# Editing a minibinder against the probable GTP-binding protein EngB

The target was the probable GTP-binding protein EngB from Actinomycetota.

Target sequence: MEFVISATNVDQLPESKAEIALVGRSNVGKSSLLNAVCNRKNLARVSNTPGRTQLINLFQTVSGGTVVDLPGYGYAAVAGKLKRGWEKMIVGYLNEREELDLILVLVDGVIGPTDLDLMMLEQLRASEVDFQIIATKHDKVKPSQRDTRKRDLAKNCEVDPTEVVWTSTSTNEGIEKVRSIINRVLK

Starting binder sequence: RRERRYRRLFLFLYNFFPDFRRFIESGRSDDEELEEAIREYDPEVQEVMREIYREYLEREREERRRR

This is the structural model for those sequences.
Amino acid sequence: MEFVISATNVDQLPESKAEIALVGRSNVGKSSLLNAVCNRKNLARVSNTPGRTQLINLFQTVSGGTVVDLPGYGYAAVAGKLKRGWEKMIVGYLNEREELDLILVLVDGVIGPTDLDLMMLEQLRASEVDFQIIATKHDKVKPSQRDTRKRDLAKNCEVDPTEVVWTSTSTNEGIEKVRSIINRVLK
Amino acid sequence: RRERRYRRLFLFLYNFFPDFRRFIESGRSDDEELEEAIREYDPEVQEVMREIYREYLEREREERRRR
Repeated sequence: MEFVISATNVDQLPESKAEIALVGRSNVGKSSLLNAVCNRKNLARVSNTPGRTQLINLFQTVSGGTVVDLPGYGYAAVAGKLKRGWEKMIVGYLNEREELDLILVLVDGVIGPTDLDLMMLEQLRASEVDFQIIATKHDKVKPSQRDTRKRDLAKNCEVDPTEVVWTSTSTNEGIEKVRSIINRVLK
Repeated sequence: RRERRYRRLFLFLYNFFPDFRRFIESGRSDDEELEEAIREYDPEVQEVMREIYREYLEREREERRRR
């Protein structure tokens, strides 16, 4: 899987035959997951500098499908502004990218789903957009608590625990499973 | 697929944009009333609402012809 383009707007993205998008709260580990899936040794950082435009990153697989890294939904902004920004982005994305087959919803495995994560899941369910929950930071959960945390996260997200893929970019837990999902969906 | 795009957007707009939903449920087809209902939304969202509403009307006409 190779990087293709960074864009400021979805309408700048090239056509695709099949697509996966990644969504999640800022700092959930989305860039780290992408780097791990691509087997990159250097982090390709767009920017962590305040005031920079958040970019949409598009990657292409060998089969010709695409993976889109959408901007992280907000920081601790006022709920109204965050909701409007997300609604504009998702409406625009669904309008431009009918090739979308699956959204990977990244949830922090230590914290569990935030209210914003739950709103996202509600919106995807109601719009009949298929999704896969990826719980990050598996290595940060104490081994003795992992079984309980897996059950609680799944319950809060209203899915079966077997429907959640747990990952860690520091231990490589679940990274091959994510690659397998991407390859199967984009083939 | 235009069908999948239409369905996703219609469901999203209908379920999460109350002014759009109320307009659809009113049964009205007056463009002026549509514009009044959606004017407070972001311009890009308004354009999608117009497109989806036009497709909704076309599908309603097709449904009537099949009967």

All structures and binding outcomes described here were computed, and none was measured in an experiment.

## Step 1: F12V

The first edit put valine in place of binder F12, which lay in helix 1 against target E87, I90, V91, Q123 and S127. The modelled interface deteriorated, and the starting sequence remained the working design. V12 only grazed target V91, L94 and S127, and binder R7 stopped packing against target E128. Valine was probably too short to fill the space the ring had occupied.

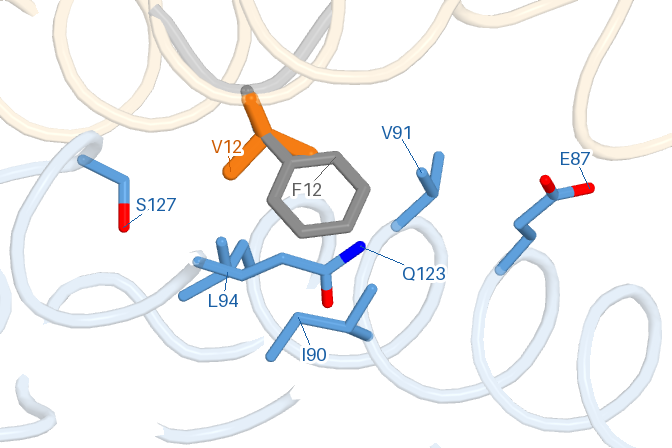
F12V beside target E87, I90, V91, L94, Q123 and S127, with the old side chain gray, the new one orange and target residues blue. Throughout, dashed lines are the polar contacts of just the one model drawn; the text goes by what most predictions agree on, which may be fewer bonds.

## Step 2: F12Y

The same phenylalanine, spanning the target helices that carry V91 and S127, was next changed to tyrosine. This caused a large deterioration in the modelled interface, and F12 stayed. The variant could not be placed reliably, so its contacts were unknown. Together with the valine result, this suggested a closely fitting site that needed a ring but could not accommodate an added hydroxyl.

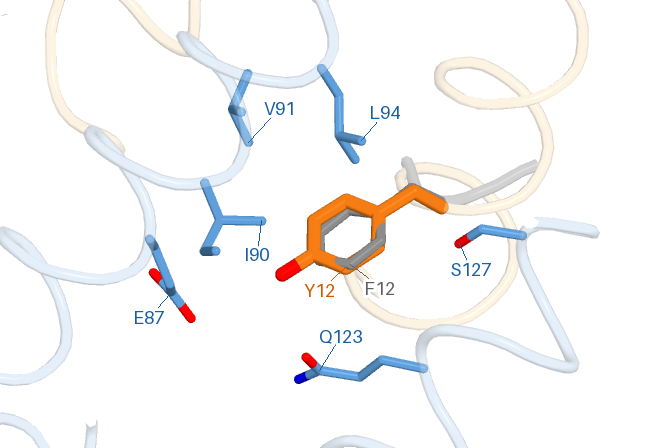
F12Y with target E87, I90, V91, L94, Q123 and S127.

## Step 3: R7E

Glutamate replaced binder R7, a helix 1 residue that rested against target E128 and formed a salt bridge with it. The modelled interface deteriorated sharply, and the edit was dropped. No dependable binding arrangement emerged, but the charge reversal plausibly turned attraction to E128 into repulsion.

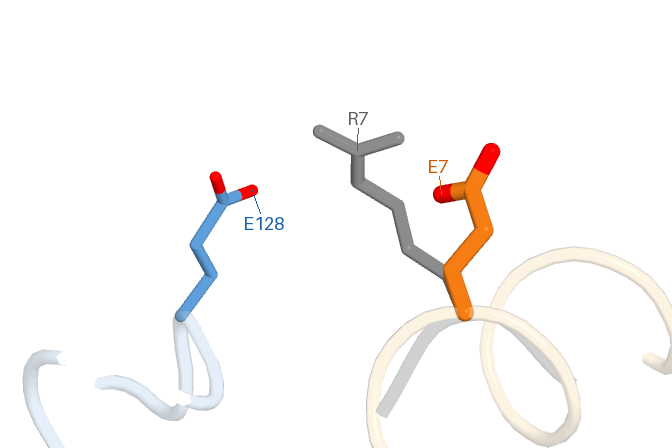
R7E with target E128.

## Step 4: F16Q

At the end of helix 1, binder F16 touched target E122, Q123 and A126. With glutamine in its place, the modelled interface improved, and F16Q entered the working design. Q16 packed against target Q123 and hydrogen-bonded to it. This largely polar patch seemed better served by a hydrogen-bonding amide than by an aromatic ring.

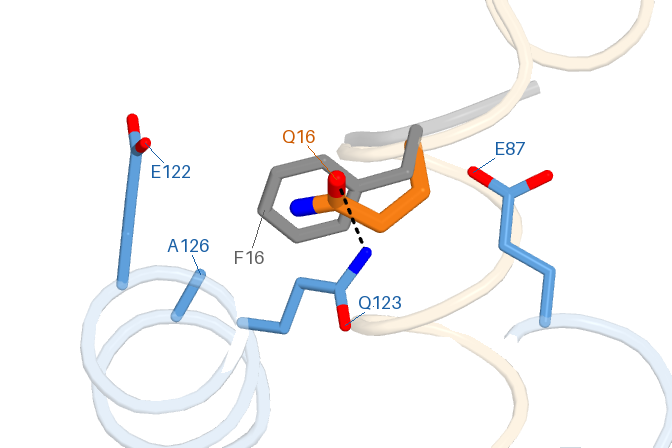
F16Q with target E87, E122, Q123 and A126.

## Step 5: S29T

Binder S29, a loop residue with no persistent target contact, became threonine. The modelled interface was essentially unchanged, and serine was retained. T29 also made no lasting contact, which probably explained why the extra methyl group mattered little.

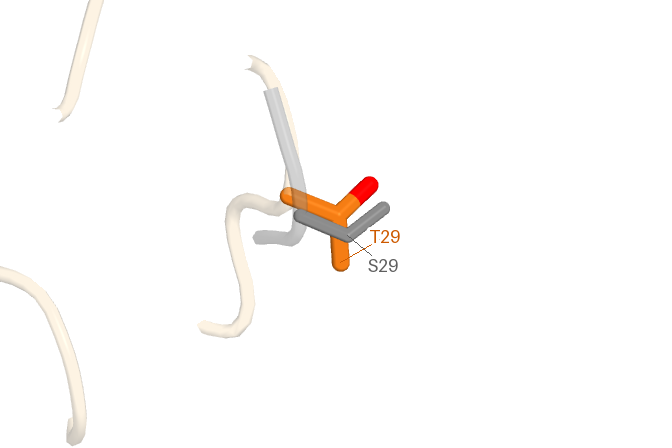
S29T, with no target residue near enough to draw.

## Step 6: E62R

This edit reversed the charge of binder E62, a helix 4 residue that did not steadily touch the target. Little changed in the modelled interface, and the edit was not kept. Arginine found no target partner either, so the charge here appeared unimportant.

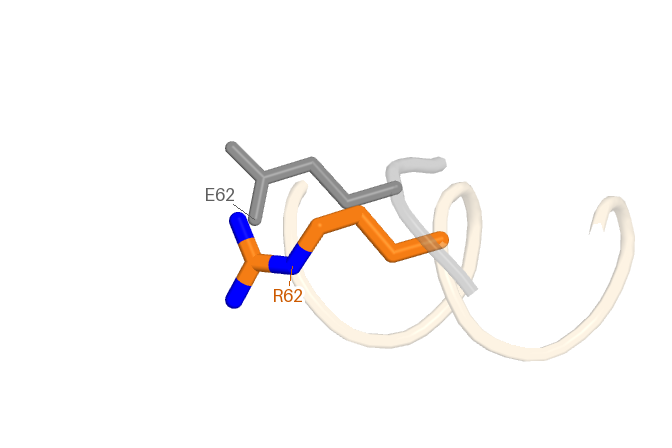
E62R, with no target residue within drawing range.

## Step 7: R8E

Binder R8 in helix 1 lay against target L94 and V129 and hydrogen-bonded to the backbone of target L100. When it became glutamate, the modelled interface deteriorated severely, so R8 was preserved. The variant had no reliable bound position. Glutamate is shorter and cannot donate a hydrogen bond to a backbone carbonyl, so it probably failed in both of arginine's roles.

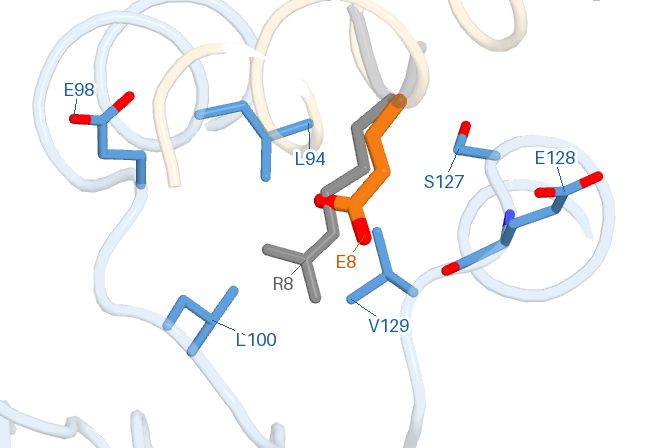
R8E laid onto the earlier design's pose, with target L94, E98, L100, S127, E128 and V129.

## Step 8: D42S

Serine was substituted for binder D42, a loop residue that packed against target K88 and formed a salt bridge with it. A deterioration of the modelled interface followed, and aspartate stayed. S42 made only glancing contact with K88, making the lost charge pair the likely cause.

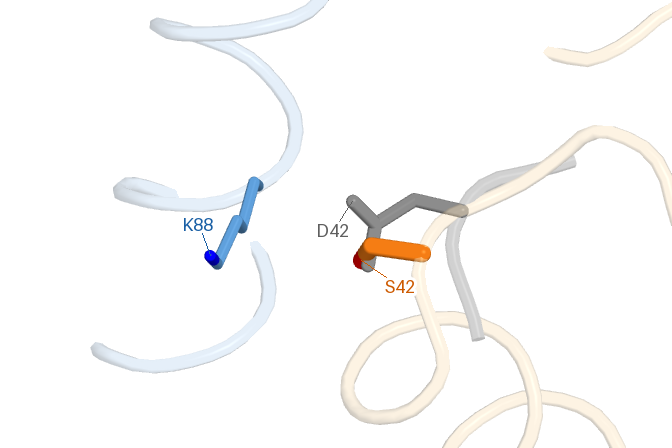
D42S with target K88.

## Step 9: F17R

In the loop after helix 1, binder F17 leaned on target E87 and V91. Changing it to arginine made the modelled interface deteriorate greatly, and the edit was discarded. No trustworthy pose was available to explain this. Although arginine might have paired with E87, a charged group was presumably a poor substitute for a ring beside the nonpolar V91.

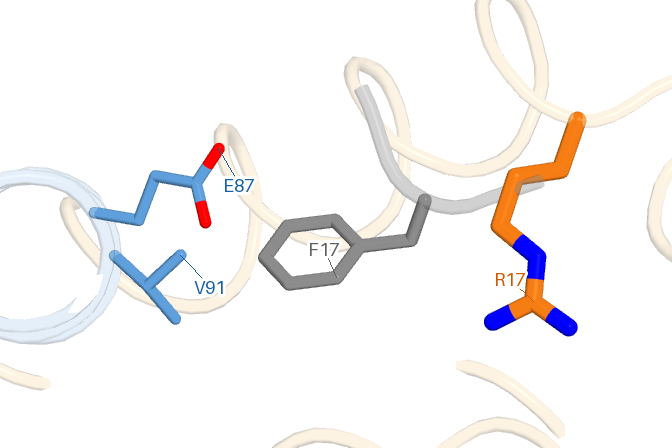
F17R laid onto the earlier design's pose, with target E87 and V91.

## Step 10: E60R

Binder E60 in helix 4, which had no stable target contact, was changed to arginine. The modelled interface held about level, and the working design kept E60. R60 likewise did not engage the target. Elsewhere, binder L13 gained a contact with target V91, without evident benefit.

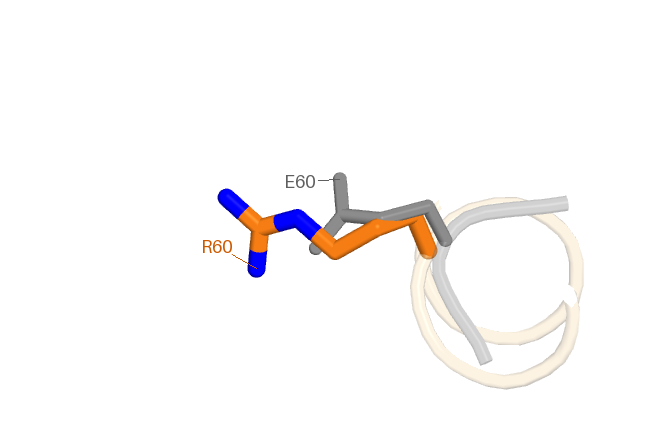
E60R, with no target residue close enough to show.

## Step 11: Q16E

Glutamate replaced binder Q16, the packing and hydrogen-bonding partner of target Q123. The modelled interface deteriorated, so glutamine remained. E16 kept both interactions and added a salt bridge to target K83, but it also sat close to target E87. Repulsion between the two acids may have outweighed the new attraction.

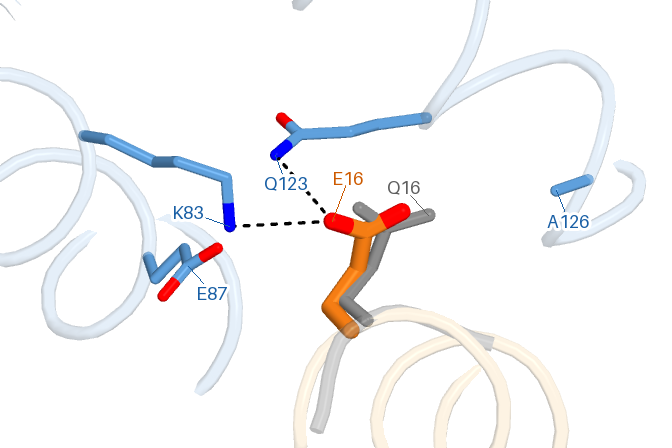
Q16E with target K83, E87, Q123 and A126.

## Step 12: E44G

Binder E44 in helix 4 lay against target K88 and made a salt bridge to it. On its replacement by glycine, the modelled interface improved, and E44G joined F16Q in the working design. G44 had no steady target contact, while binder L13 now packed against target V91. The contacts did not readily explain the gain, since that L13 contact had also appeared in step 10 without an improvement. Binder D42 still paired with K88, which perhaps made a second acid dispensable.

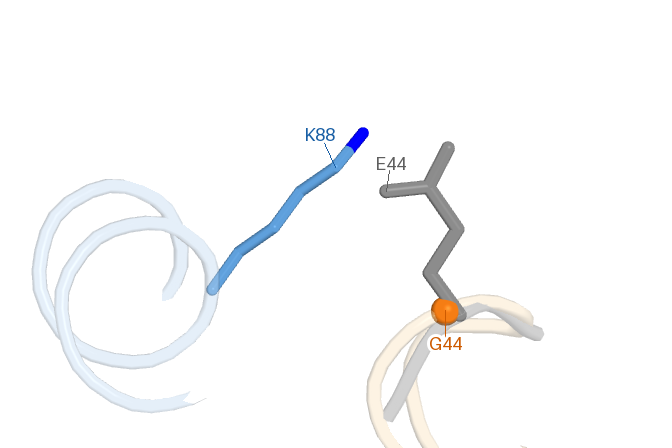
E44G with target K88.

## Step 13: Q16M

Binder Q16, still hydrogen-bonded to target Q123, was exchanged for methionine. The result was a deterioration in the modelled interface, and Q16 was again retained. M16 packed against target E87 instead. Binder R1 gained a salt bridge to target D101, and binder F12 and F17 gained packing against target L94 and V91, respectively. However, binder R5 lost its packing against target N95, as did binder L9 against target V91 and L94. Of the four residues tried here, only glutamine hydrogen-bonded to Q123 without bringing negative charge near E87, a plausible reason for its advantage.

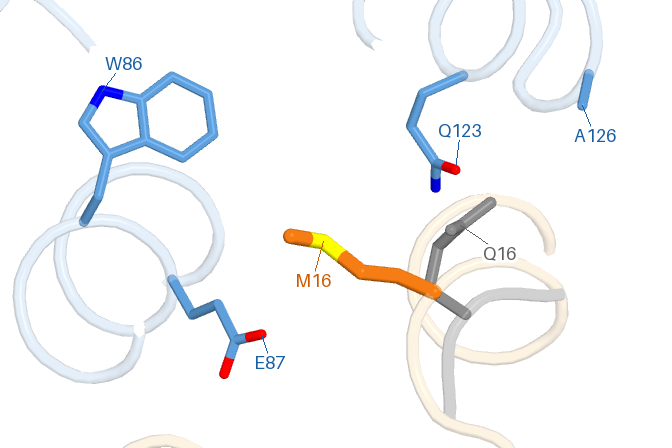
Q16M with target W86, E87, Q123 and A126.

## Step 14: D31E

In helix 3, binder D31 had no regular contact with the target and was lengthened to glutamate. The modelled interface stayed much as it was, and the edit was not adopted. E31 kept the charge and still lacked a target partner, consistent with the neutral result.

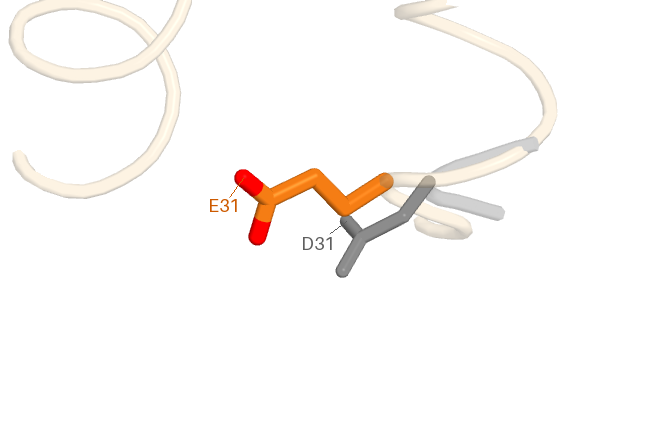
D31E, with no target residue near enough to appear.

## Step 15: Y53L

Leucine replaced binder Y53, a helix 4 residue without sustained target contact. The modelled interface deteriorated, and tyrosine was kept. L53 made no steady contact either, yet binder F12 lost its packing against target E87, and binder L13 against target V91. Y53 may have supported helix 1 from within the binder, although the contacts alone could not establish this.

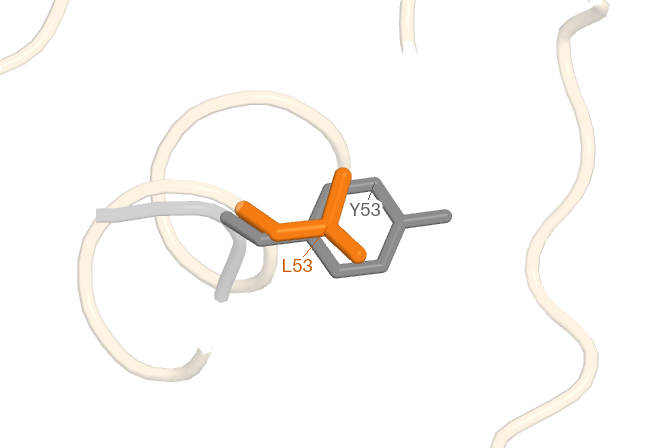
Y53L, with no target residue close enough to draw.

## The resulting design: F16Q/E44G

The best design overall carried F16Q/E44G. Its modelled interface improved on that of the starting binder and was predicted with confidence.

Final sequence: RRERRYRRLFLFLYNQFPDFRRFIESGRSDDEELEEAIREYDPGVQEVMREIYREYLEREREERRRR

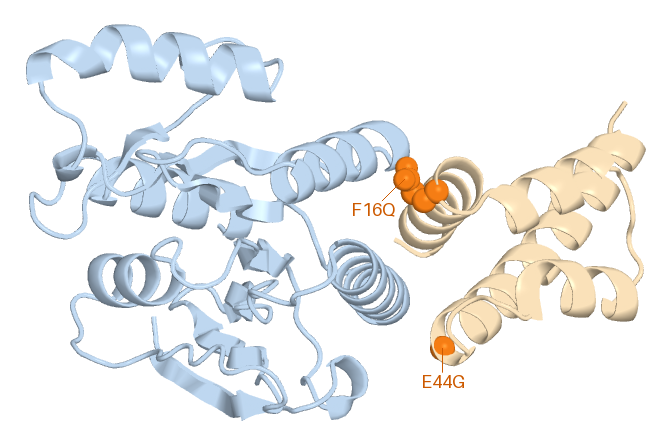
The final complex, with the target pale blue, the binder pale orange and the F16Q/E44G edits as orange spheres.

## What the predictions favored against EngB

Binder helix 1 carried most of the modelled interface. At its center, the predictions favored phenylalanine at position 12, between the target helices bearing V91 and S127, over both valine and tyrosine. Binder L9, L13 and V48 added nonpolar packing around target V91, although they were never edited. Arginines were favored at position 7, facing target E128, and at position 8, reaching the backbone of target L100. Binder R4 and R5, also untested, engaged target D101 and N95, respectively.

Around this center, the predictions favored a neutral amide at binder position 16 for target Q123, phenylalanine over arginine at 17, and an acid at 42 for target K88. Glycine did better than a second acid at 44, and tyrosine did better than leucine at 53 despite lacking steady target contact. Edits at 29, 31, 60 and 62 made little difference. The changes most costly to predicted binding, and so the ones to avoid, were negative charge at 7 or 8, a hydroxyl on the ring at 12, and arginine at 17.